Interviewer: The target is the TnpV protein from Bacillota: MNNPNSPNLTYREIDGLLYPNLNISNKAKVDQQPLGRYGRMAMSYLRDNHPQRFQILLMQGILMETLHNAEQEALERMEQMTEQLLRLRPMPKTDDTLERTRHLNQIKSTAEELVLNDIVLKPR

The starting antibody Fv, with heavy and light chains each numbered sequentially, is: VH: QVQLVQSGAEVKKPGSSVKVSCKASGGNFRRLRIHWVRQAPGQGLEWMGIIKLRFGRIYYNQRFKGRVTITADESTSTAYMELSSLRSEDTAVYYCARSDPSDTGDEINIVWGQGTLVTVSS VL: DIVMTQTPLSLSVTPGQPASISCRSSQSVENKIGISELHWYLQKPGQSPQLLIYEASNRASGVPDRFSGSGSGTDFTLKISRVEAEDVGVYYCMQSLEYPHTFGQGTKLEIK

In silico complex, binder last:
Amino acid sequence: MNNPNSPNLTYREIDGLLYPNLNISNKAKVDQQPLGRYGRMAMSYLRDNHPQRFQILLMQGILMETLHNAEQEALERMEQMTEQLLRLRPMPKTDDTLERTRHLNQIKSTAEELVLNDIVLKPR
Amino acid sequence: QVQLVQSGAEVKKPGSSVKVSCKASGGNFRRLRIHWVRQAPGQGLEWMGIIKLRFGRIYYNQRFKGRVTITADESTSTAYMELSSLRSEDTAVYYCARSDPSDTGDEINIVWGQGTLVTVSS
Amino acid sequence: DIVMTQTPLSLSVTPGQPASISCRSSQSVENKIGISELHWYLQKPGQSPQLLIYEASNRASGVPDRFSGSGSGTDFTLKISRVEAEDVGVYYCMQSLEYPHTFGQGTKLEIK
């Protein structure tokens, strides 16, 4: 029977960011995965704009879980808003691949601005 | 279109737990969002929670105070809802419902299972 | 939690006559892109609920055009232009803007 041992947090560094090494949670596998783009943006925002909160989350051992949750929430909202925006502004009925790509990029850019402001670039 | 088939009716004693299954067929299980909704006899609908399989995220209605556990098994295309510490007021029909982001939006209950009656009696 | 309030709670209608059901939310259910996350369901006797209207005004696939939804913000209406016998059941509004999702109390529609 394994007894979790966490007398002190250890850290690993990825792209200049410190990630805690956690081996005692049902979520340890997810918590150790690298952050995607939105998770990295959330980490940088929190570290740069709310450093005391960043340190509290880090010391409590929940920073990575918090950032992964923010990333997954952002991805969920992106999918939802992209879909809703496409219902309001349907894909142009054309064979021109460039025109269709431009339209989708505009939709995703609009959705991303909202998701960044509402979810990613927020205090935790 | 994805169909939902739920497990059969159950009779339980107060203090015990029940686990209702919801098997999805005819589509991409991982894209689905599976909601759980209950309806007490003669009463309205009450949302219990959701699992978003693609993102591995689960949200619960806090009214159940941690008594609800939602899980899924992708290998069998089956979602589960477990309600613990049962009380007589938990007697209800329990529904699963799925939404698919490509249909009408990711939070809308589009297709419902047939319901599972859970009776809690002493 | 967003509270959804339906009126009336019961409705008895002569076949062929119109019906109207109101749903009011305790706060706006409009998302940041202007879509109302407000939906209507019908539960026929002995059946599971079925979607009628999504995002306030869009009819679900297979729903007759005698059903229409309207409204914005906090005030929404479901209308049936000519009630038929198959429309009997309980109608629910539901918001999906925030967790927990919440339903109105239901409006029971009966035929006189």
């Amino acid at each position: 029977m394994n007894n979790p041992n966490s007398p002190n947090l250890t850290y690993r560094e990825i792209d200049g960011l410190l990630y805690p090494n956690l081996n005692i949670s049902n979520k340890a596998k997810v918590d150790q995965q690298p952050l995607g783009r939105y998770g990295r943006m959330a980490m940088s925002y929190l570290r740069d704009n709310h450093p005391q909160r960043f340190q509290i989350l880090l010391m409590q051992g929940i920073l990575m879980e918090t950032l992964h949750n923010a990333e997954q929430e952002a991805l969920e909202r992106m999918e939802q808003m992209t879909e809703q925006l496409l219902r309001l502004r349907p894909m142009p009925k054309t064979d021109d691949t460039l025109e269709r790509t431009r339209h989708l990029n505009q939709i995703k850019s609009t959705a991303e601005e909202l998701v960044l402001n509402d979810i990613v670039l927020k205090p935790r | 279109q994805v169909q939902l088939v739920q497990s059969g009716a159950e009779v339980k004693k107060p203090g015990s737990s029940v686990k209702v299954s919801c098997k999805a067929s005819g589509g991409n299980f991982r894209r689905l969002r599976i909601h759980w909704v209950r309806q007490a006899p003669g009463q309205g609908l009450e949302w219990m929670g959701i699992i978003k399989l693609r993102f591995g995220r689960i949200y619960y209605n806090q009214r159940f105070k941690g008594r609800v556990t939602i899980t899924a098994d992708e290998s069998t295309s089956t979602a589960y809802m477990e309600l613990s510490s049962l009380r007589s007021e938990d007697t209800a029909v329990y529904y699963c419902a799925r939404s698919d982001p490509s249909d009408t939006g990711d939070e809308i209950n589009i297709v419902w299972g047939q319901g599972t009656l859970v009776t809690v009696s002493s | 939690d967003i509270v959804m309030t339906q009126t009336p709670l019961s409705l008895s209608v002569t076949p062929g006559q119109p019906a109207s059901i109101s749903c009011r939310s305790s706060q706006s259910v409009e998302n940041k892109i202007g879509i109302s996350e407000l939906h209507w369901y019908l539960q026929k006797p002995g059946q599971s609920p079925q979607l009628l209207i999504y995002e306030a005004s869009n009819r679900a696939s297979g729903v007759p055009d005698r059903f229409s939804g309207s409204g914005s913000g906090t005030d929404f209406t479901l209308k049936i232009s000519r009630v038929e016998a198959e429309d009997v059941g309980v109608y629910y509004c539901m918001q999906s803007l925030e967790y927990p999702h919440t339903f109105g109390q239901g409006t029971k529609l009966e035929i006189k």

Designer: Every structure and outcome here is predicted, and none comes from measurement.

Interviewer: Is the mutant with heavy S102→F and light K32→P better, worse or the same as the start?

Designer: Heavy S102 in CDR-H3 grazes target E83, while light K32 in CDR-L1 forms a salt bridge with target D118. The prediction is far worse, with no reliable pose. Proline removes the charge and may distort the loop, but either change could be responsible.

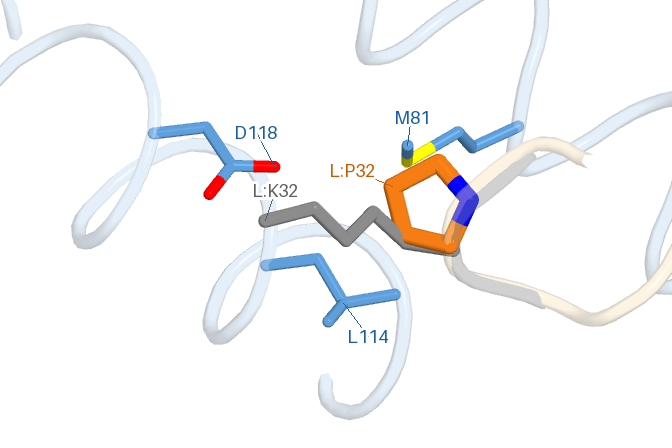
Light K32→P is shown near target M81, L114 and D118, with the old side chain gray, the new one orange and target residues blue. Here and below, any dashes link polar atoms that lie close in one sampled model; a bond that most other predictions lack is treated as absent in the text.

Interviewer: Do light I35→W and E55→R hurt or help?

Designer: Light I35 in CDR-L1 rests against target Q84 and L88. Light E55 in CDR-L2 hydrogen-bonds to target Q84 and pairs with target R87. Together the changes hurt predicted binding badly, and no dependable pose emerges. Tryptophan may be too bulky, and arginine may repel target R87.

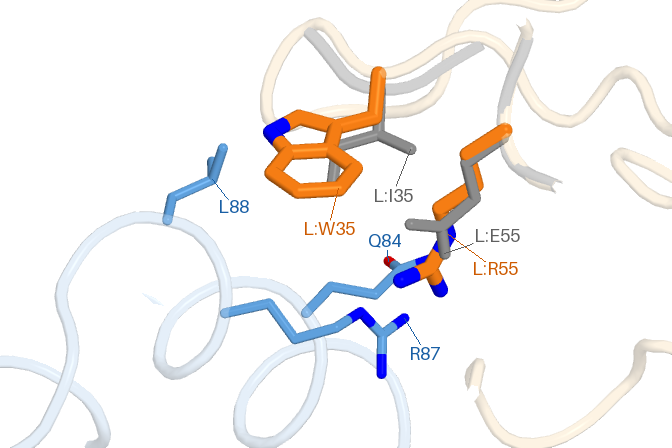
Light I35→W and E55→R are shown with target Q84, R87 and L88.

Interviewer: Does light I35→V alone affect binding?

Designer: This trims the same isoleucine beside target Q84 and L88. It seems to matter: predicted binding improves, making this the current lead. Valine keeps both contacts while the pose shifts and some heavy-chain contacts drop away, including the hydrogen bond from heavy Y59 to target E76. A smaller hydrophobic side chain may settle more easily against the helix.

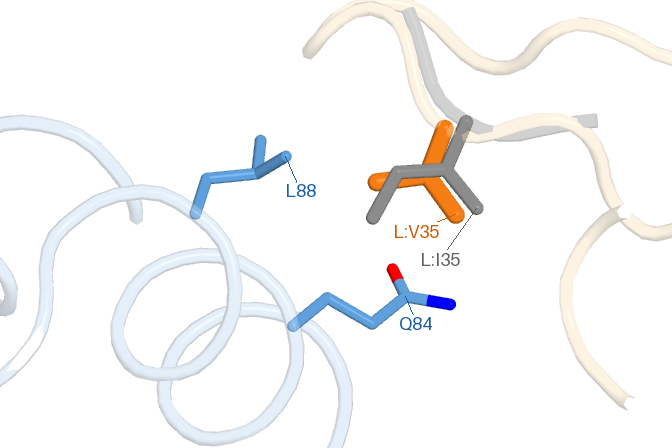
Light I35→V is shown with target Q84 and L88.

Interviewer: How does the mutant with heavy R33→D and light E37→R compare with that lead?

Designer: Heavy R33 in CDR-H1 only brushes target E76 in the lead, and light E37 in CDR-L1 hydrogen-bonds to target Q80 and Q84. The mutant is predicted to be worse. In its shifted pose, the aspartate has no stable partner and the new arginine lies near target R87, so repulsion may contribute.

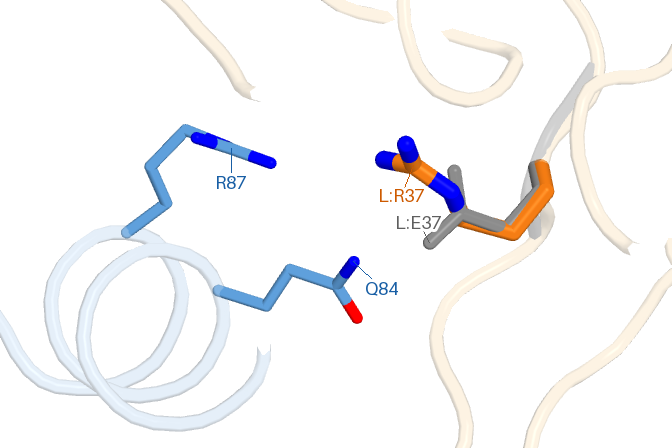
Light E37→R is shown with target Q84 and R87.

Interviewer: Do heavy R57→Q and light V35→Y help or hurt?

Designer: Heavy R57 in CDR-H2 hydrogen-bonds to target N69 and lies against target Q72, while light V35 meets target Q84 and L88. The pair hurts predicted binding. The pose is too uncertain to read, though an aromatic ring at light 35 may again crowd the helix.

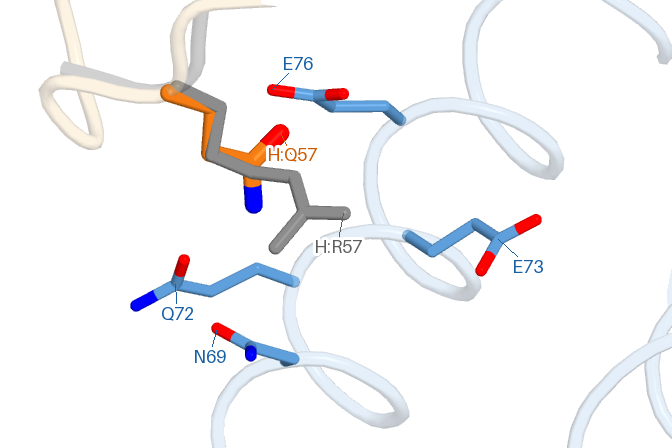
Heavy R57→Q is shown with target N69, Q72, E73 and E76.

Interviewer: Is there any effect from heavy P101→S and I108→V?

Designer: Both sit in CDR-H3, the proline against target E79 and the isoleucine just reaching target R87. Modelled binding improves, and both changes join the lead. The pose shifts, with serine keeping the E79 contact and adding a hydrogen bond, while valine still only skims R87. A hydroxyl suits a carboxylate, but neither change is tested alone.

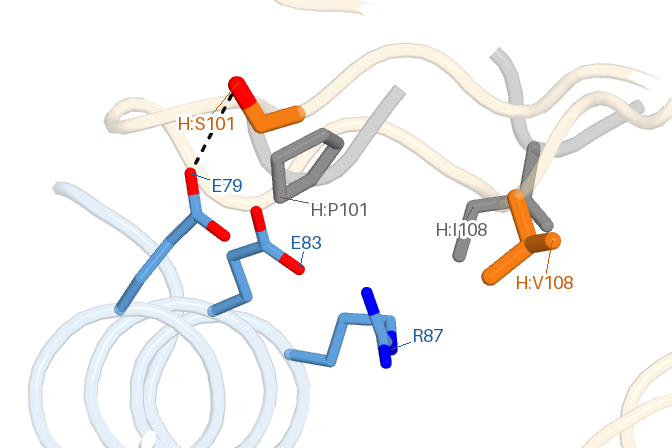
Heavy P101→S and I108→V are shown with target E79, E83 and R87.

Interviewer: Is light H101→Y better, worse or the same?

Designer: This CDR-L3 histidine has no consistent contact with the target. The mutant is predicted to be worse. Tyrosine finds no partner either, and although the pose moves, the contacts don't explain the loss.

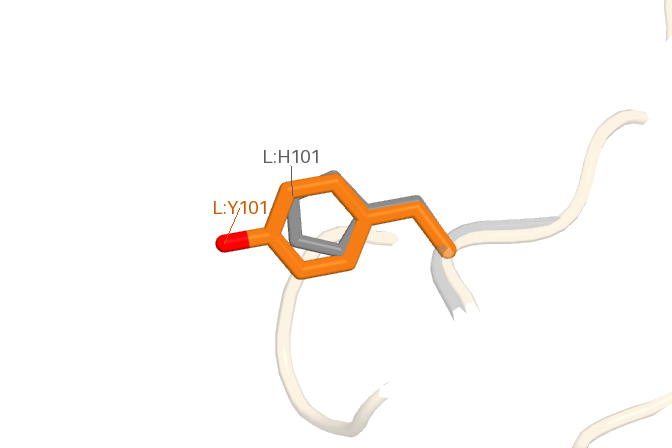
Light H101→Y is shown, with no target residue close enough to draw.

Interviewer: Does heavy G56→N hurt or help?

Designer: This CDR-H2 glycine lightly touches target L22. Replacing it hurts computed binding. Asparagine makes no lasting contact, while heavy R57 gains a contact with target E73 and heavy S101 loses its packing against target E79. The loop may need a backbone shape that glycine adopts more easily.

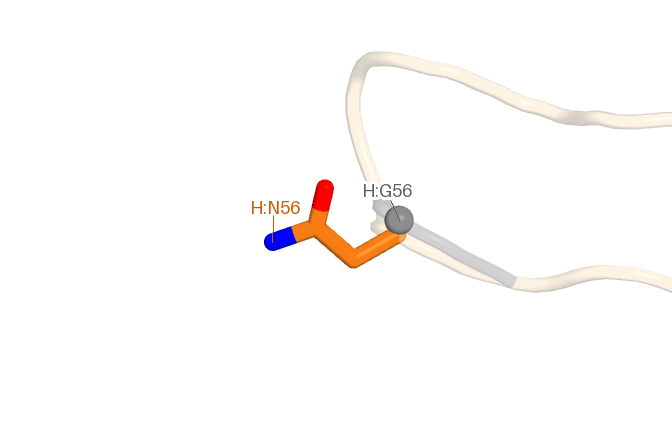
Heavy G56→N is shown, with no target residue near enough to include.

Interviewer: Do heavy L53→M and light E37→Y affect binding?

Designer: Heavy L53 in CDR-H2 grazes target L22, and light E37 hydrogen-bonds to target Q80 and Q84. Predicted binding weakens. Methionine has no steady partner, whereas tyrosine bonds to both glutamines and lies against them. However, the pose shifts: heavy R33 loses its salt bridge to target E79, light E55 loses its hydrogen bond to target Q84, and heavy D106 approaches the similarly charged target E83. Those costs may outweigh the local gain.

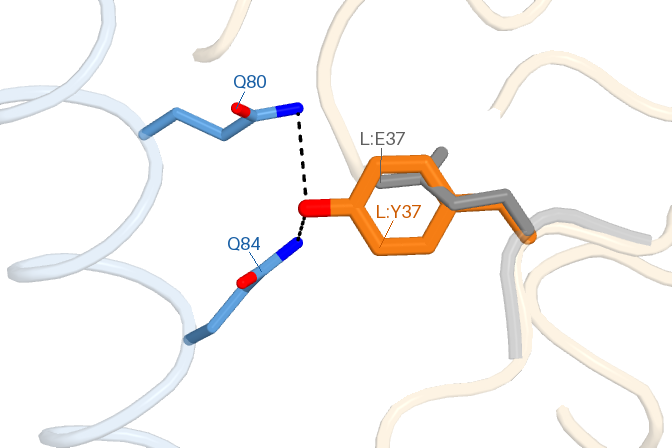
Light E37→Y is shown with target Q80 and Q84.

Interviewer: Is heavy R54→L better than the current lead, worse or the same?

Designer: Heavy R54 in CDR-H2 lies along target E79 and forms a salt bridge with it. The prediction is worse. The pose moves, and leucine has no stable hold on the target. Since this change stands alone, it suggests that the acidic patch favors arginine's charge and reach.

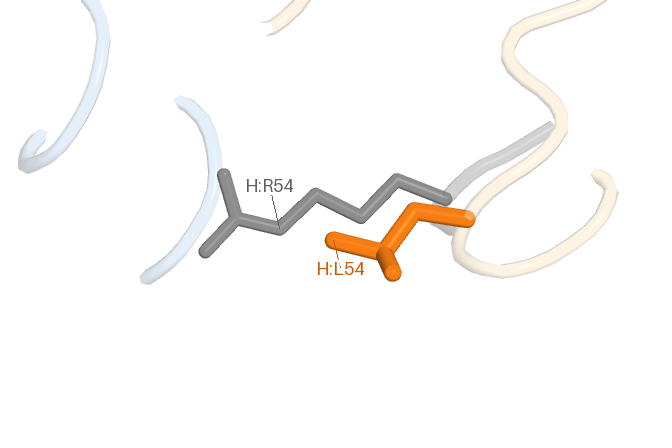
Heavy R54→L is shown, with no target residue within drawing range.

Interviewer: Do heavy R54→Y and light N31→Y help or hurt?

Designer: That arginine pairs with target E79, and light N31 in CDR-L1 hydrogen-bonds to target Q84. The changes hurt predicted binding severely, leaving no trustworthy pose. Bulky rings may disrupt polar contacts on both chains at once.

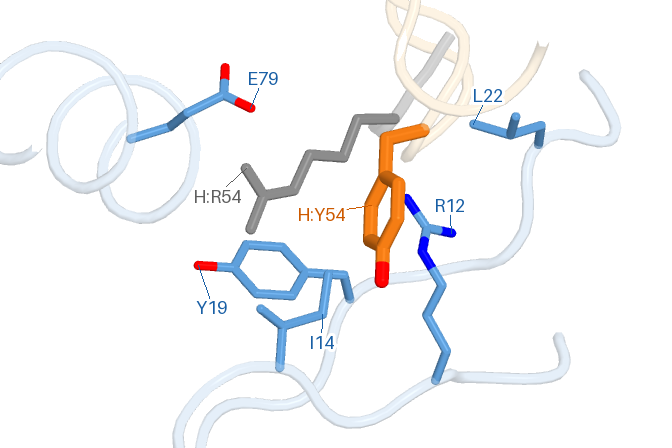
Heavy R54→Y is shown with target R12, I14, Y19, L22 and E79.

Interviewer: Do heavy S99→E and E107→P make a difference?

Designer: Neither original CDR-H3 residue contacts the target steadily. Computed binding improves, so both changes enter the lead. The new glutamate has no regular partner, proline just brushes target R87, and heavy S101 loses its hold on target E79. These contacts don't explain the gain, though proline might stiffen the loop in a useful shape.

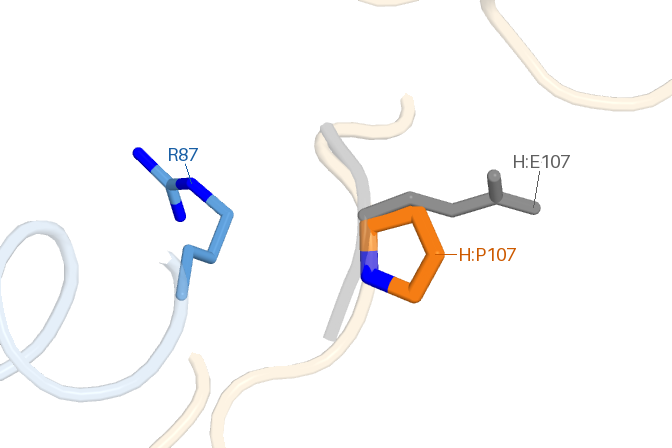
Heavy E107→P is shown with target R87.

Interviewer: Is the mutant with heavy F55→I and R57→N better, worse or the same?

Designer: In the current lead, heavy F55 in CDR-H2 nestles among target Y19, L75, E76 and E79. Heavy R57 contacts target N69 and Q72 and forms a salt bridge with target E76. The mutant is predicted to be worse. Isoleucine no longer reaches E79, and asparagine holds only Q72, with a hydrogen bond to its backbone. Light Y99 gains a hydrogen bond to target E76, but heavy E99 nears the acidic target E83. Lost reach and poorer charge matching are plausible causes.

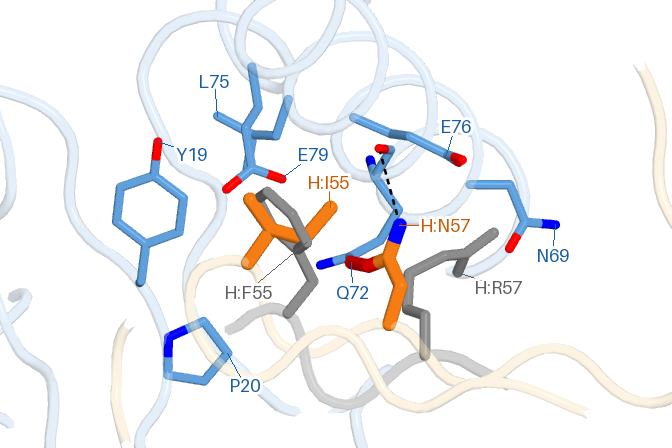
Heavy F55→I and R57→N are shown with target residues including Y19, N69, Q72, L75, E76 and E79.

Interviewer: Do heavy R54→I and S101→K hurt or help?

Designer: Heavy R54 now pairs with target E79, touches target I14 and hydrogen-bonds to the backbone of target R12. Heavy S101 only skims target E79 and E83. The changes hurt modelled binding greatly. Lysine forms salt bridges with both glutamates, but isoleucine has no steady contact, and heavy R33 and F55 lose their hold on target E79. The new bridges, and some added packing elsewhere, apparently cannot make up for those losses.

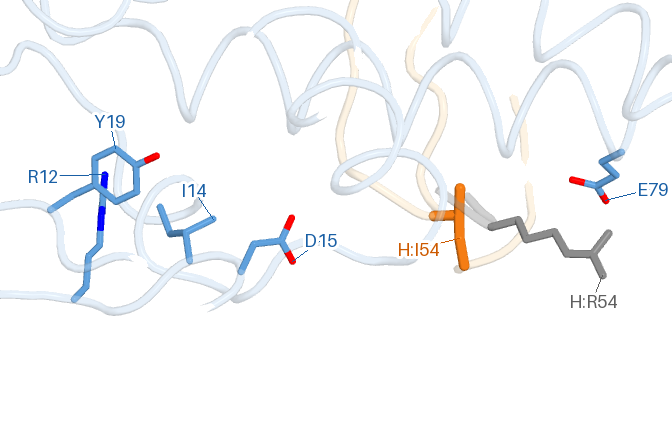
Heavy R54→I is shown with target R12, I14, D15, Y19 and E79.

Interviewer: Which design is best overall?

Designer: The one carrying light I35→V and heavy S99→E, P101→S, E107→P and I108→V. It is predicted to be far better than the start, with moderate confidence in its interface.

Its sequence is: VH: QVQLVQSGAEVKKPGSSVKVSCKASGGNFRRLRIHWVRQAPGQGLEWMGIIKLRFGRIYYNQRFKGRVTITADESTSTAYMELSSLRSEDTAVYYCAREDSSDTGDPVNIVWGQGTLVTVSS VL: DIVMTQTPLSLSVTPGQPASISCRSSQSVENKIGVSELHWYLQKPGQSPQLLIYEASNRASGVPDRFSGSGSGTDFTLKISRVEAEDVGVYYCMQSLEYPHTFGQGTKLEIK

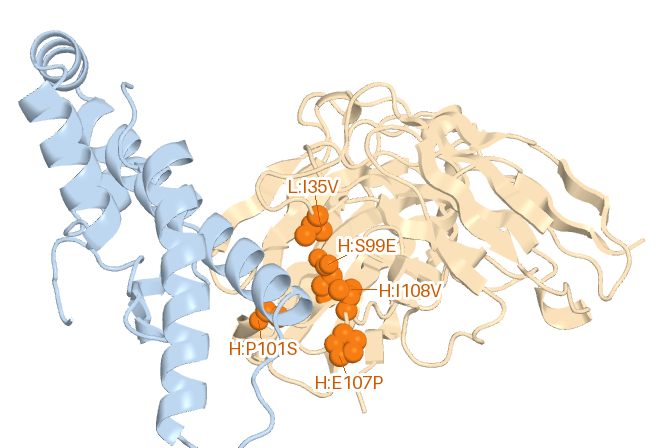
The whole final complex is shown with the target pale blue, the binder pale orange and side chains that differ from the start as orange spheres.

Interviewer: What does this target want from a binder?

Designer: The predictions favor long, positive side chains facing target E76, E79 and E83, supplied by heavy R33, K52, R54 and R57. The evidence is clearest for heavy R54, where every mutant fares worse, including a single change. Nearby, aromatic heavy F55 covers target Y19 and L75, heavy Y59 hydrogen-bonds to target E76, and glycine is preferred to asparagine at heavy 56.

Further along the helix, the favored design surrounds target Q84 with polar light N31, E37 and E55. It pairs light E55 with target R87, and light K32 with target D118. Compact hydrophobic residues supply the packing: light I33 against target M81 and L85, light V35 against target L88, and heavy V108 against target R87.

The predictions argue against removing the CDR-H2 arginines, placing positive charge near target R87, or putting large aromatics at light 31, 35 or 37, although most of that evidence comes from paired changes. They also favor judging the whole interface, since a new contact can come with losses elsewhere.